Target, an Arm DNA-binding domain-containing protein from Mucilaginibacter: MIEKSFGYFFFLKQTKNKCDDVRFIYLKITVNGKSNEISTKRKCEPSKWDARSGRVNGSNVATKELNRFLNVFAMQVYQAKRWLMENKKEVSAQALKEVMTGNYGKPRIIS

Starting design, a 64-residue minibinder: SEIKIILRIISDILMRMLGRAQQALFQLEEEGSEEGKSAIKVIRKIISILRIMLQMVQELEQQQ

In silico complex, binder last:
Amino acid sequence: MIEKSFGYFFFLKQTKNKCDDVRFIYLKITVNGKSNEISTKRKCEPSKWDARSGRVNGSNVATKELNRFLNVFAMQVYQAKRWLMENKKEVSAQALKEVMTGNYGKPRIIS
Amino acid sequence: SEIKIILRIISDILMRMLGRAQQALFQLEEEGSEEGKSAIKVIRKIISILRIMLQMVQELEQQQ
Repeated sequence: MIEKSFGYFFFLKQTKNKCDDVRFIYLKITVNGKSNEISTKRKCEPSKWDARSGRVNGSNVATKELNRFLNVFAMQVYQAKRWLMENKKEVSAQALKEVMTGNYGKPRIIS
Repeated sequence: SEIKIILRIISDILMRMLGRAQQALFQLEEEGSEEGKSAIKVIRKIISILRIMLQMVQELEQQQ
């Protein structure tokens, strides 16, 4: 049986300036080979980032709080996917991003 | 550029593998069987490797 693919992972986004000691944490989502990226609007020092787990190393309160936030953020992807499926909408990386960011179904006006 | 296109293709392949591994892990953890425990350990290692590879590809992609 051929199944539509759905995957996600957190990563640190590199900036063009290269001067920041911290980078923003992004979530990359793919559906059927098409991807989109969503900013968590949270930052992490690259030296503290564990690419293998997709989480922040450390046991202090701030680190535990950030990792808990990332767990909730990932759960929101599944909630958005469930919402689209229950409402018989197409599940795509763009649609997931729009639901998670509160922009689903809004007309796009570019000035 | 051709390099950016190749990196995009590699990223898409890795993301598909990651998604399948994540789905398989979820199903095995829900079953909770004893014979599934060794598969869970292997799949978690595969996911870790895929995340590392994806991080590297993302960095290379952003350099293009």

The site is a stretch of target strands carrying Y8, F9, K28 and T30, bordered by loops that include Q14 and A51 to S53. The binder lays two helices across it, helix 1 mostly on the strands and helix 2 mostly against the loops. Below, target residues are marked as such, and all others are the binder's. Each round mutates the parent, the best design so far. Every structure and binding effect here is a computational prediction, not a measurement.

Round 1. Is binding impaired by D12->T and G19->A?

Result: Yes, it is predicted to be impaired. On helix 1, D12 only grazes target G33 and S35, and G19 grazes target F6 and G7. The variant has no reliable pose to inspect, but even alanine's methyl group may crowd the strand beside position 19. The parent stays.

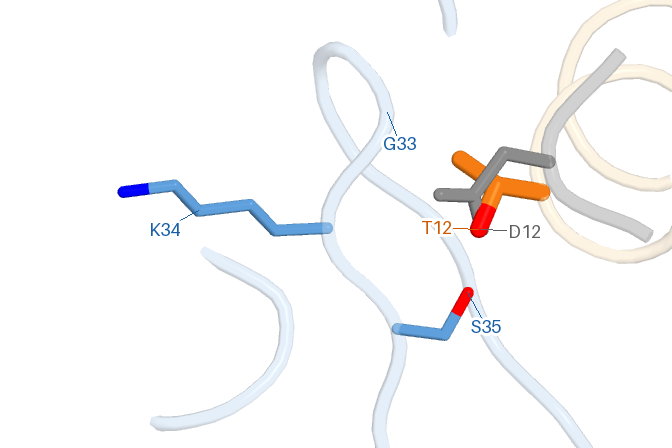
D12->T laid onto the parent's pose near target G33, K34 and S35, with the old side chain gray, the new one orange and target residues blue. The close-ups each come from a single predicted structure, whose polar contacts are dashed; the description keeps to bonds found in a majority of the models.

Round 2. Is binding better after Q22->W and S48->R, or not?

Result: Not. It's predicted to be worse, and neither mutation is kept. Q22 on helix 1 rests on target Y8 and hydrogen-bonds to its backbone, while S48 on helix 2 lies against target R52. No dependable pose emerges. Tryptophan may forfeit the hydrogen bond, and arginine would put one positive charge beside another.

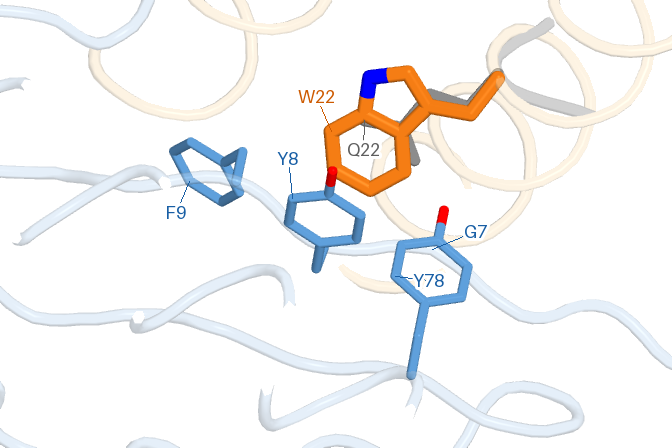
Q22->W laid onto the parent's pose, with target G7, Y8, F9 and Y78.

Round 3. Rate Q23->R with E61->I: helps, hurts, or neutral?

Result: About neutral, by prediction. Q23 on helix 1 hydrogen-bonds to target E3. The variant sits differently, with R23 against target F9 and bonded to the backbone of target A51. Position 61 on helix 2 makes no lasting contact either way. The new contacts bring no clear gain, so the parent stands.

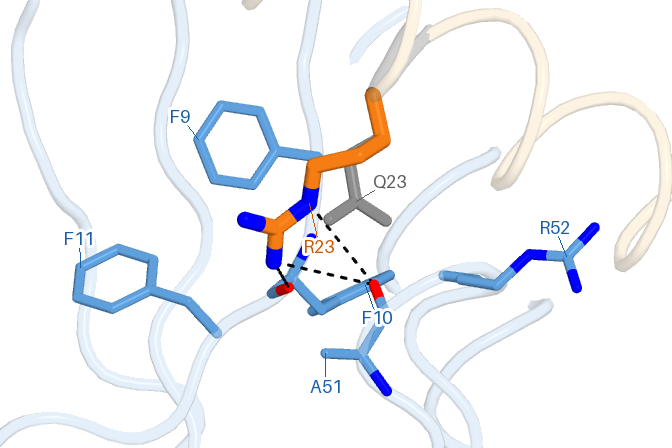
Q23->R, with the old binder laid onto the new pose near target F9, A51 and R52.

Round 4. Can you tell me what S48->G and Q58->A do to affinity for the target?

Result: They raise predicted affinity greatly. Both shrink residues on helix 2. G48 now only brushes target R52. Q58 skims target F9, F11, K28 and E37, whereas A58 settles its methyl group on the ring of target F11.

Elsewhere, I52 gains target A51, and Q55 reaches target F11 and hydrogen-bonds to the backbone of target L12, although Q22 stops packing against target Y8. Smaller side chains plausibly let helix 2 sit closer, but neither mutation can be credited alone. This becomes the parent.

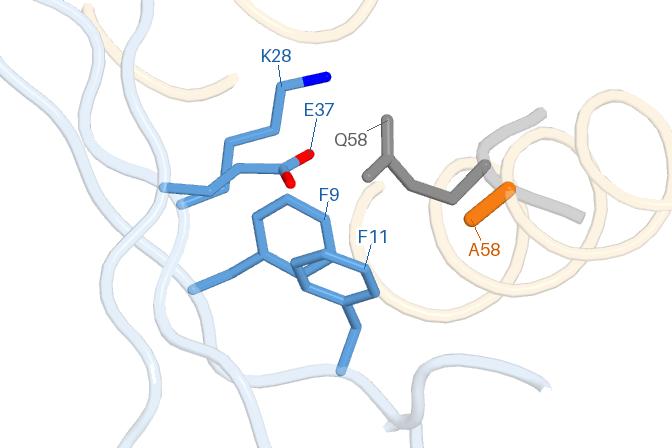
Q58->A among target F9, F11, K28 and E37.

Round 5. What are D12->R and R16->Y likely to do to binding?

Result: Likely enhance it, the prediction says. On helix 1, D12 has no steady contact in this parent, and R12 lightly touches target I2 and G33. R16 lies on target G33, while Y16 lies on target I2 and S5. The aromatic ring may give the target's N-terminal stretch a better surface to rest on, though the two effects are not separated. Both are carried forward.

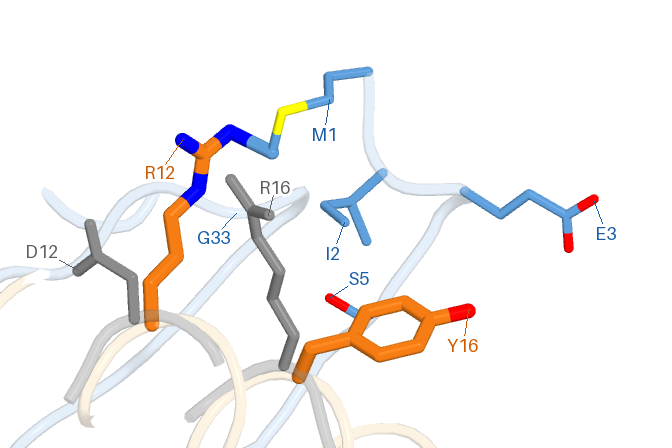
R16->Y and D12->R near target I2, S5 and G33.

Round 6. Would R51->Q and L54->Y likely compromise the binder's hold on the target?

Result: Yes, the modelled hold is severely compromised. On helix 2, R51 lies along target R52 and hydrogen-bonds to its backbone, and L54 meets target F9. The variant cannot be placed with confidence. Glutamine may be too short for that bond, and tyrosine too large for leucine's space. Both are dropped.

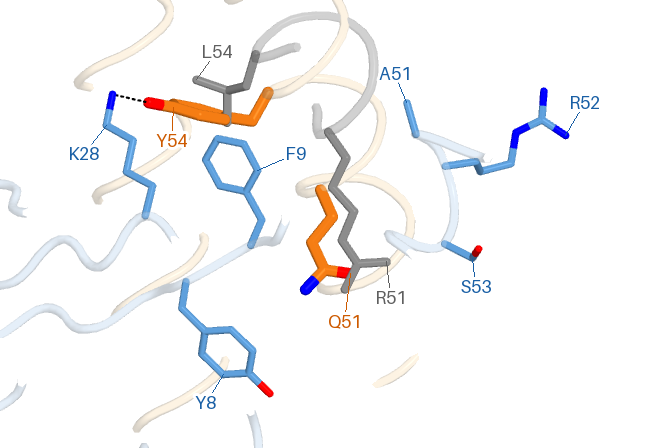
R51->Q and L54->Y with target F9, A51, R52 and S53.

Round 7. Is binding impaired by Q23->E and R51->V?

Result: Yes, predicted binding is greatly impaired, and the parent stays. In that parent, Q23 hydrogen-bonds to the backbone of target F6, as R51 does to that of target R52. Neither glutamate nor valine has a side chain that normally donates a hydrogen bond, so both links may fail, though there is no trustworthy pose to check.

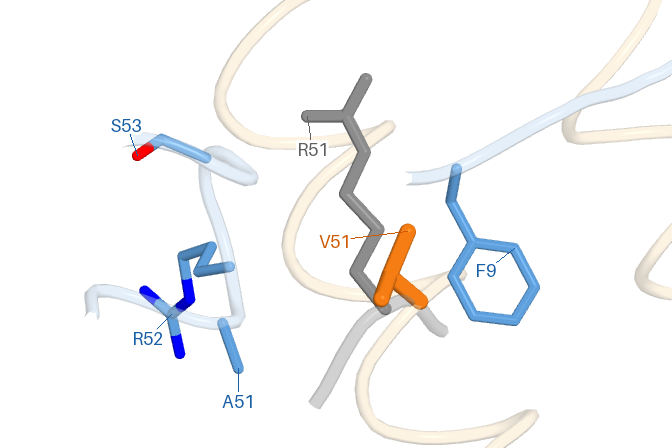
R51->V beside target F9, A51, R52 and S53.

Round 8. Is binding better after M15->V and I52->Q, or not?

Result: Not. It's computed to be far worse. From helix 1, the long, flexible M15 spans target F9, K28 and T30, but V15 reaches only target T30. Q52 keeps isoleucine's contacts with target A51 and R52. Hydrogen bonds from S11 to target K28 and from Q62 to the backbone of target Q14 also vanish. Poorer coverage of the strands is a plausible cause. The pair is discarded.

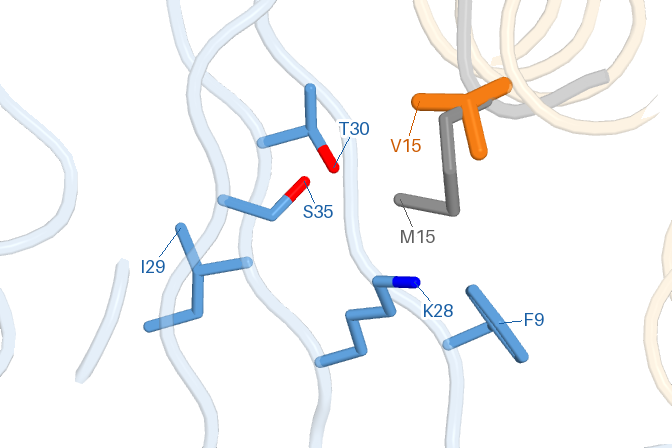
M15->V with target F9, K28 and T30.

Round 9. Rate G19->W with Q23->F: helps, hurts, or neutral?

Result: Hurts, with a large predicted loss. G19 sits near target F6 and G7, probably with little room for tryptophan, and phenylalanine cannot reproduce Q23's bond to the backbone of target F6. Without a settled pose, these explanations remain inferences. The parent is unchanged.

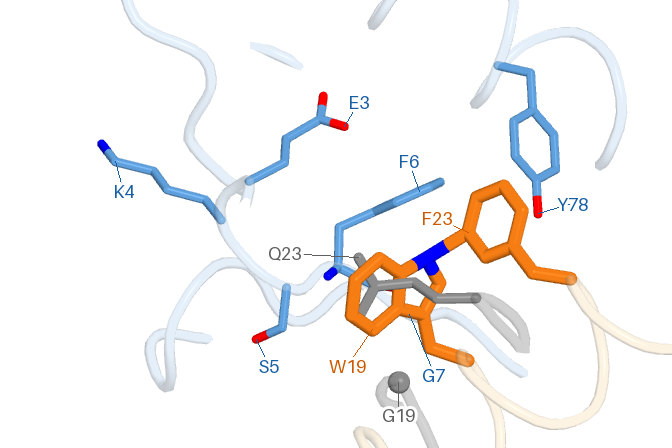
G19->W and Q23->F near target S5, F6 and G7.

Round 10. What do S11->F and A58->S do to affinity for the target?

Result: They lower computed affinity sharply. On helix 1, F11 leans on target K28 in place of serine's hydrogen bond, and the more polar S58 loses alanine's contact with target F11. M15 gains target G7 but leaves target K28, R51 stops packing against target R52, and Q55 loses its bond to target L12. Both helices seem unsettled, and neither mutation is kept.

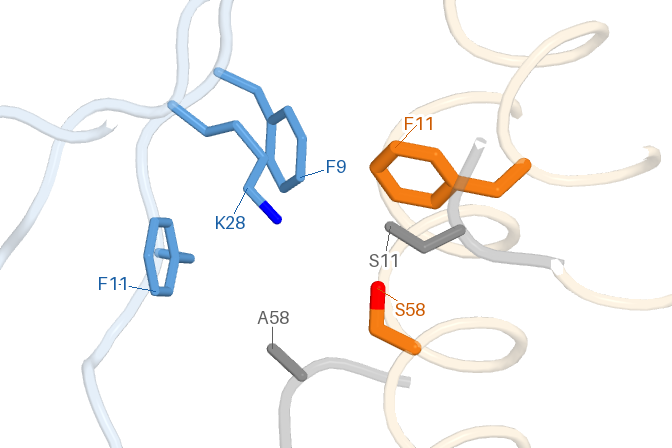
S11->F and A58->S with target F9, F11 and K28.

Round 11. What are S11->D and L54->F likely to do to binding?

Result: They are expected to diminish it greatly. Aspartate could in principle pair with target K28, serine's partner, and phenylalanine could stack on target F9, leucine's partner. Yet no convincing pose forms. Fit may matter more here than matching chemical types. The parent remains.

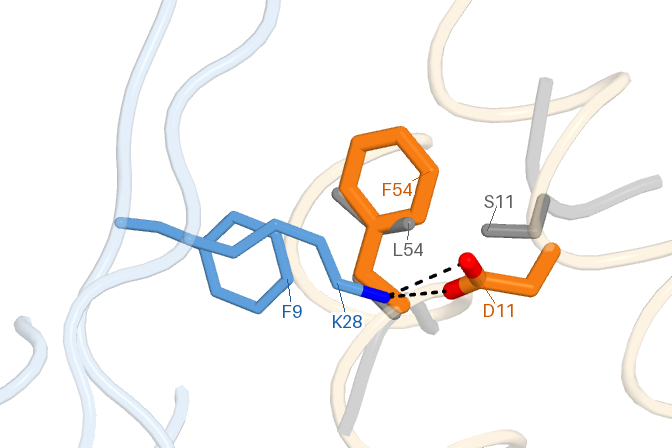
L54->F and S11->D beside target F9 and K28.

Round 12. Would M15->L and I52->T likely compromise the binder's hold?

Result: Yes, the predicted hold weakens. L15 retains methionine's contacts with target F9, K28 and T30, but the smaller T52 scarcely reaches target A51 and R52. New hydrogen bonds join Y16's backbone to target S5 and R20 to the backbone of target K4. These apparently fail to offset the losses, which include S11's bond to target K28, Q55's bond to target W49 and Q62's contact with target K13. The parent stays.

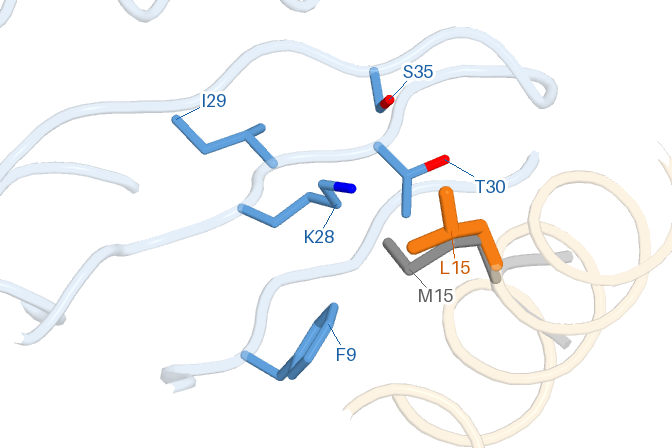
M15->L against target F9, K28 and T30.

Round 13. Is binding impaired by S11->E and I52->Y?

Result: Yes, modelled binding is impaired. E11 forms a salt bridge with target K28, but M15 loses its contact with that lysine. Y52 keeps target R52 and gives up target A51. Y16 gains packing and a hydrogen bond with target E3, while Q62 leaves target K13. The salt bridge may come at the cost of neighbouring packing. Neither mutation is retained.

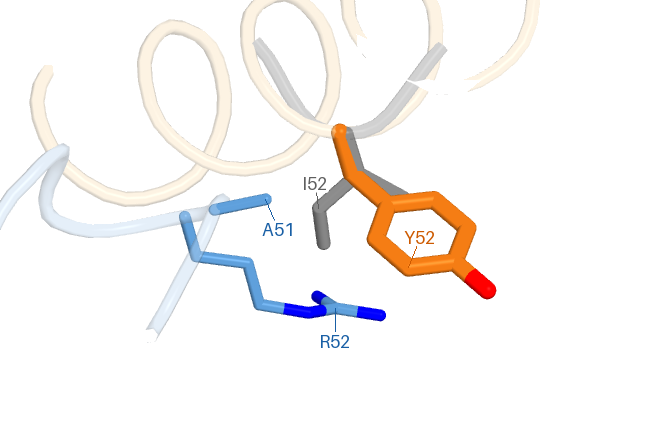
I52->Y beside target A51 and R52.

Round 14. Is binding better after R51->Y and L54->F, or not?

Result: Not. It's predicted to be much worse. The binder shifts to another pose, in which Y51 meets target R68, N71 and V72, hydrogen-bonding to the asparagine, and F54 meets target M75. These seem poor substitutes for the parent's contacts with target R52 and F9. The variant is set aside.

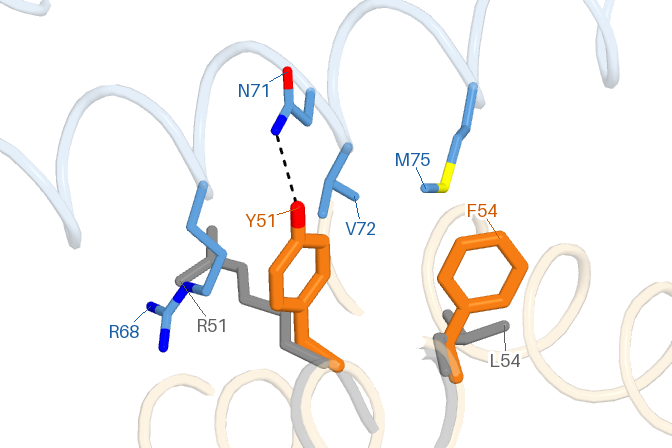
R51->Y and L54->F, with the old binder laid onto the new pose near target R68, N71, V72 and M75.

Round 15. Rate E59->N with Q62->A: helps, hurts, or neutral?

Result: Helps predicted binding. Near the end of helix 2, E59 forms a salt bridge with target R23, and Q62 touches target K13 and Q14, bonding to the latter's backbone. Afterwards, N59 and A62 both simply rest on target Q14, and Q55 loses its bond to target W49. The contacts, mostly losses, do not explain the gain. This is the new parent.

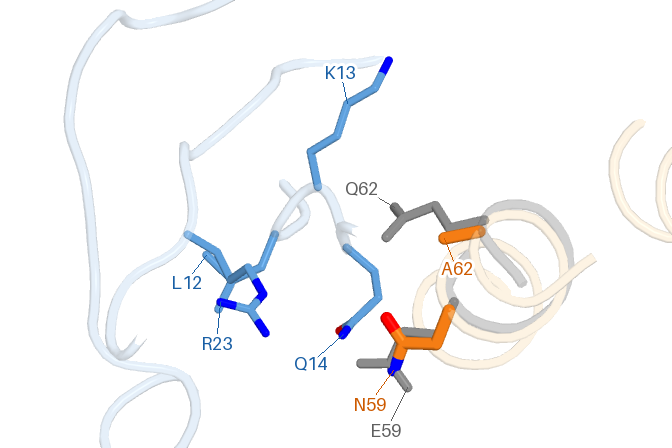
Q62->A and E59->N with target K13, Q14 and R23.

Round 16. Can you tell me what L54->A and A62->L do to affinity?

Result: They lower predicted affinity a great deal. A54 still touches target F9, and L62 extends beyond target Q14 to target T15 and K16. However, S11 loses its bond to target K28, and Q55 loses target L12 and A51. R12 presses on target G33 and K34, close to the lysine's like charge. Moving bulk toward the helix end may tilt the binder. The parent is kept.

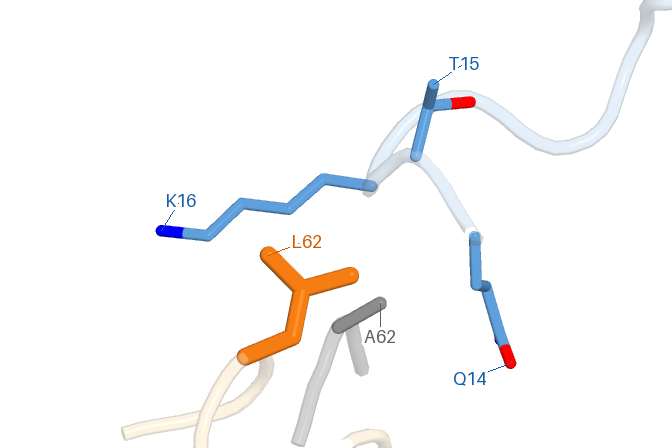
A62->L along target Q14, T15 and K16.

Round 17. What are I49->T and I52->Y likely to do to binding?

Result: Likely nothing much, as computed. On helix 2, I49 just brushes target R52, whereas T49 hydrogen-bonds to it. Y52 again keeps target R52 and loses target A51, and Q55 regains its bond to target W49. Gains and losses may cancel, and the parent stands.

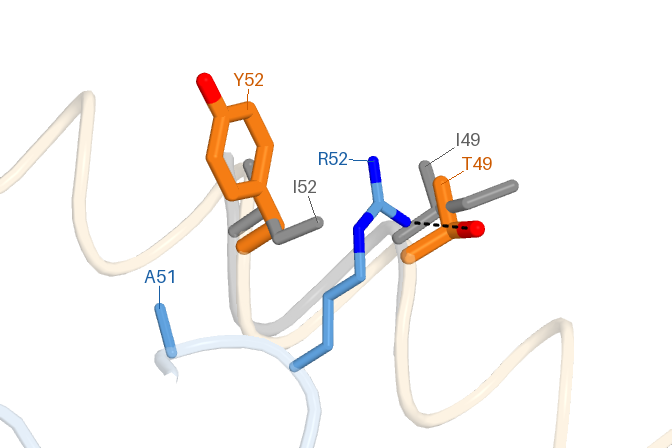
I52->Y and I49->T beside target A51 and R52.

The best design overall comes from round 15 and is predicted to bind far better than the start, with a confidently modelled interface. It carries D12->R, R16->Y, S48->G, Q58->A, E59->N and Q62->A.

Final sequence: SEIKIILRIISRILMYMLGRAQQALFQLEEEGSEEGKSAIKVIRKIIGILRIMLQMVANLEAQQ

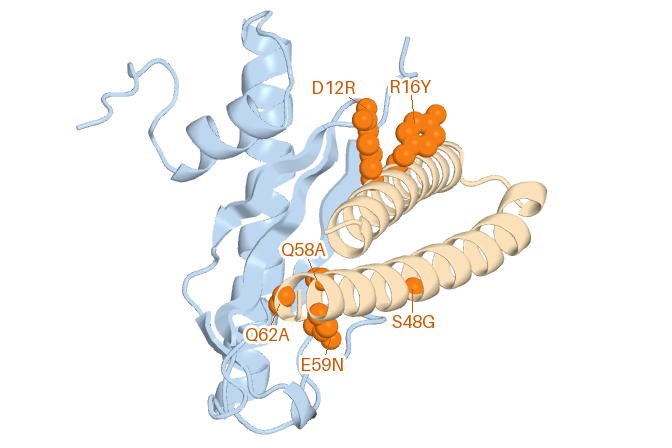
The final complex, with the target pale blue, the binder pale orange and side chains that differ from the start as orange spheres.

What does this target want from a binder? The predictions favor nonaromatic, hydrophobic side chains around target F9, supplied by M15, L18 and L54, with I52 against target A51 and R52. Around them, they favor a small hydrogen-bonding S11 at target K28, and longer polar side chains that reach the backbone: Q22 to target Y8, R51 to target R52 and Q55 to target L12. They also favor compact residues along helix 2, namely G48, A58 on target F11, and N59 and A62 on target Q14, along with R12 and an aromatic Y16 near the target's N-terminus.

The predictions disfavor variants that replace S11, M15 or R51, enlarge G19, or make L54 aromatic or tiny. Because the mutations come in pairs, each of these preferences is an inference. Avoid assuming that extra bulk or a new salt bridge will help, since the favored designs are those that preserve the packing and hydrogen bonds of both helices together.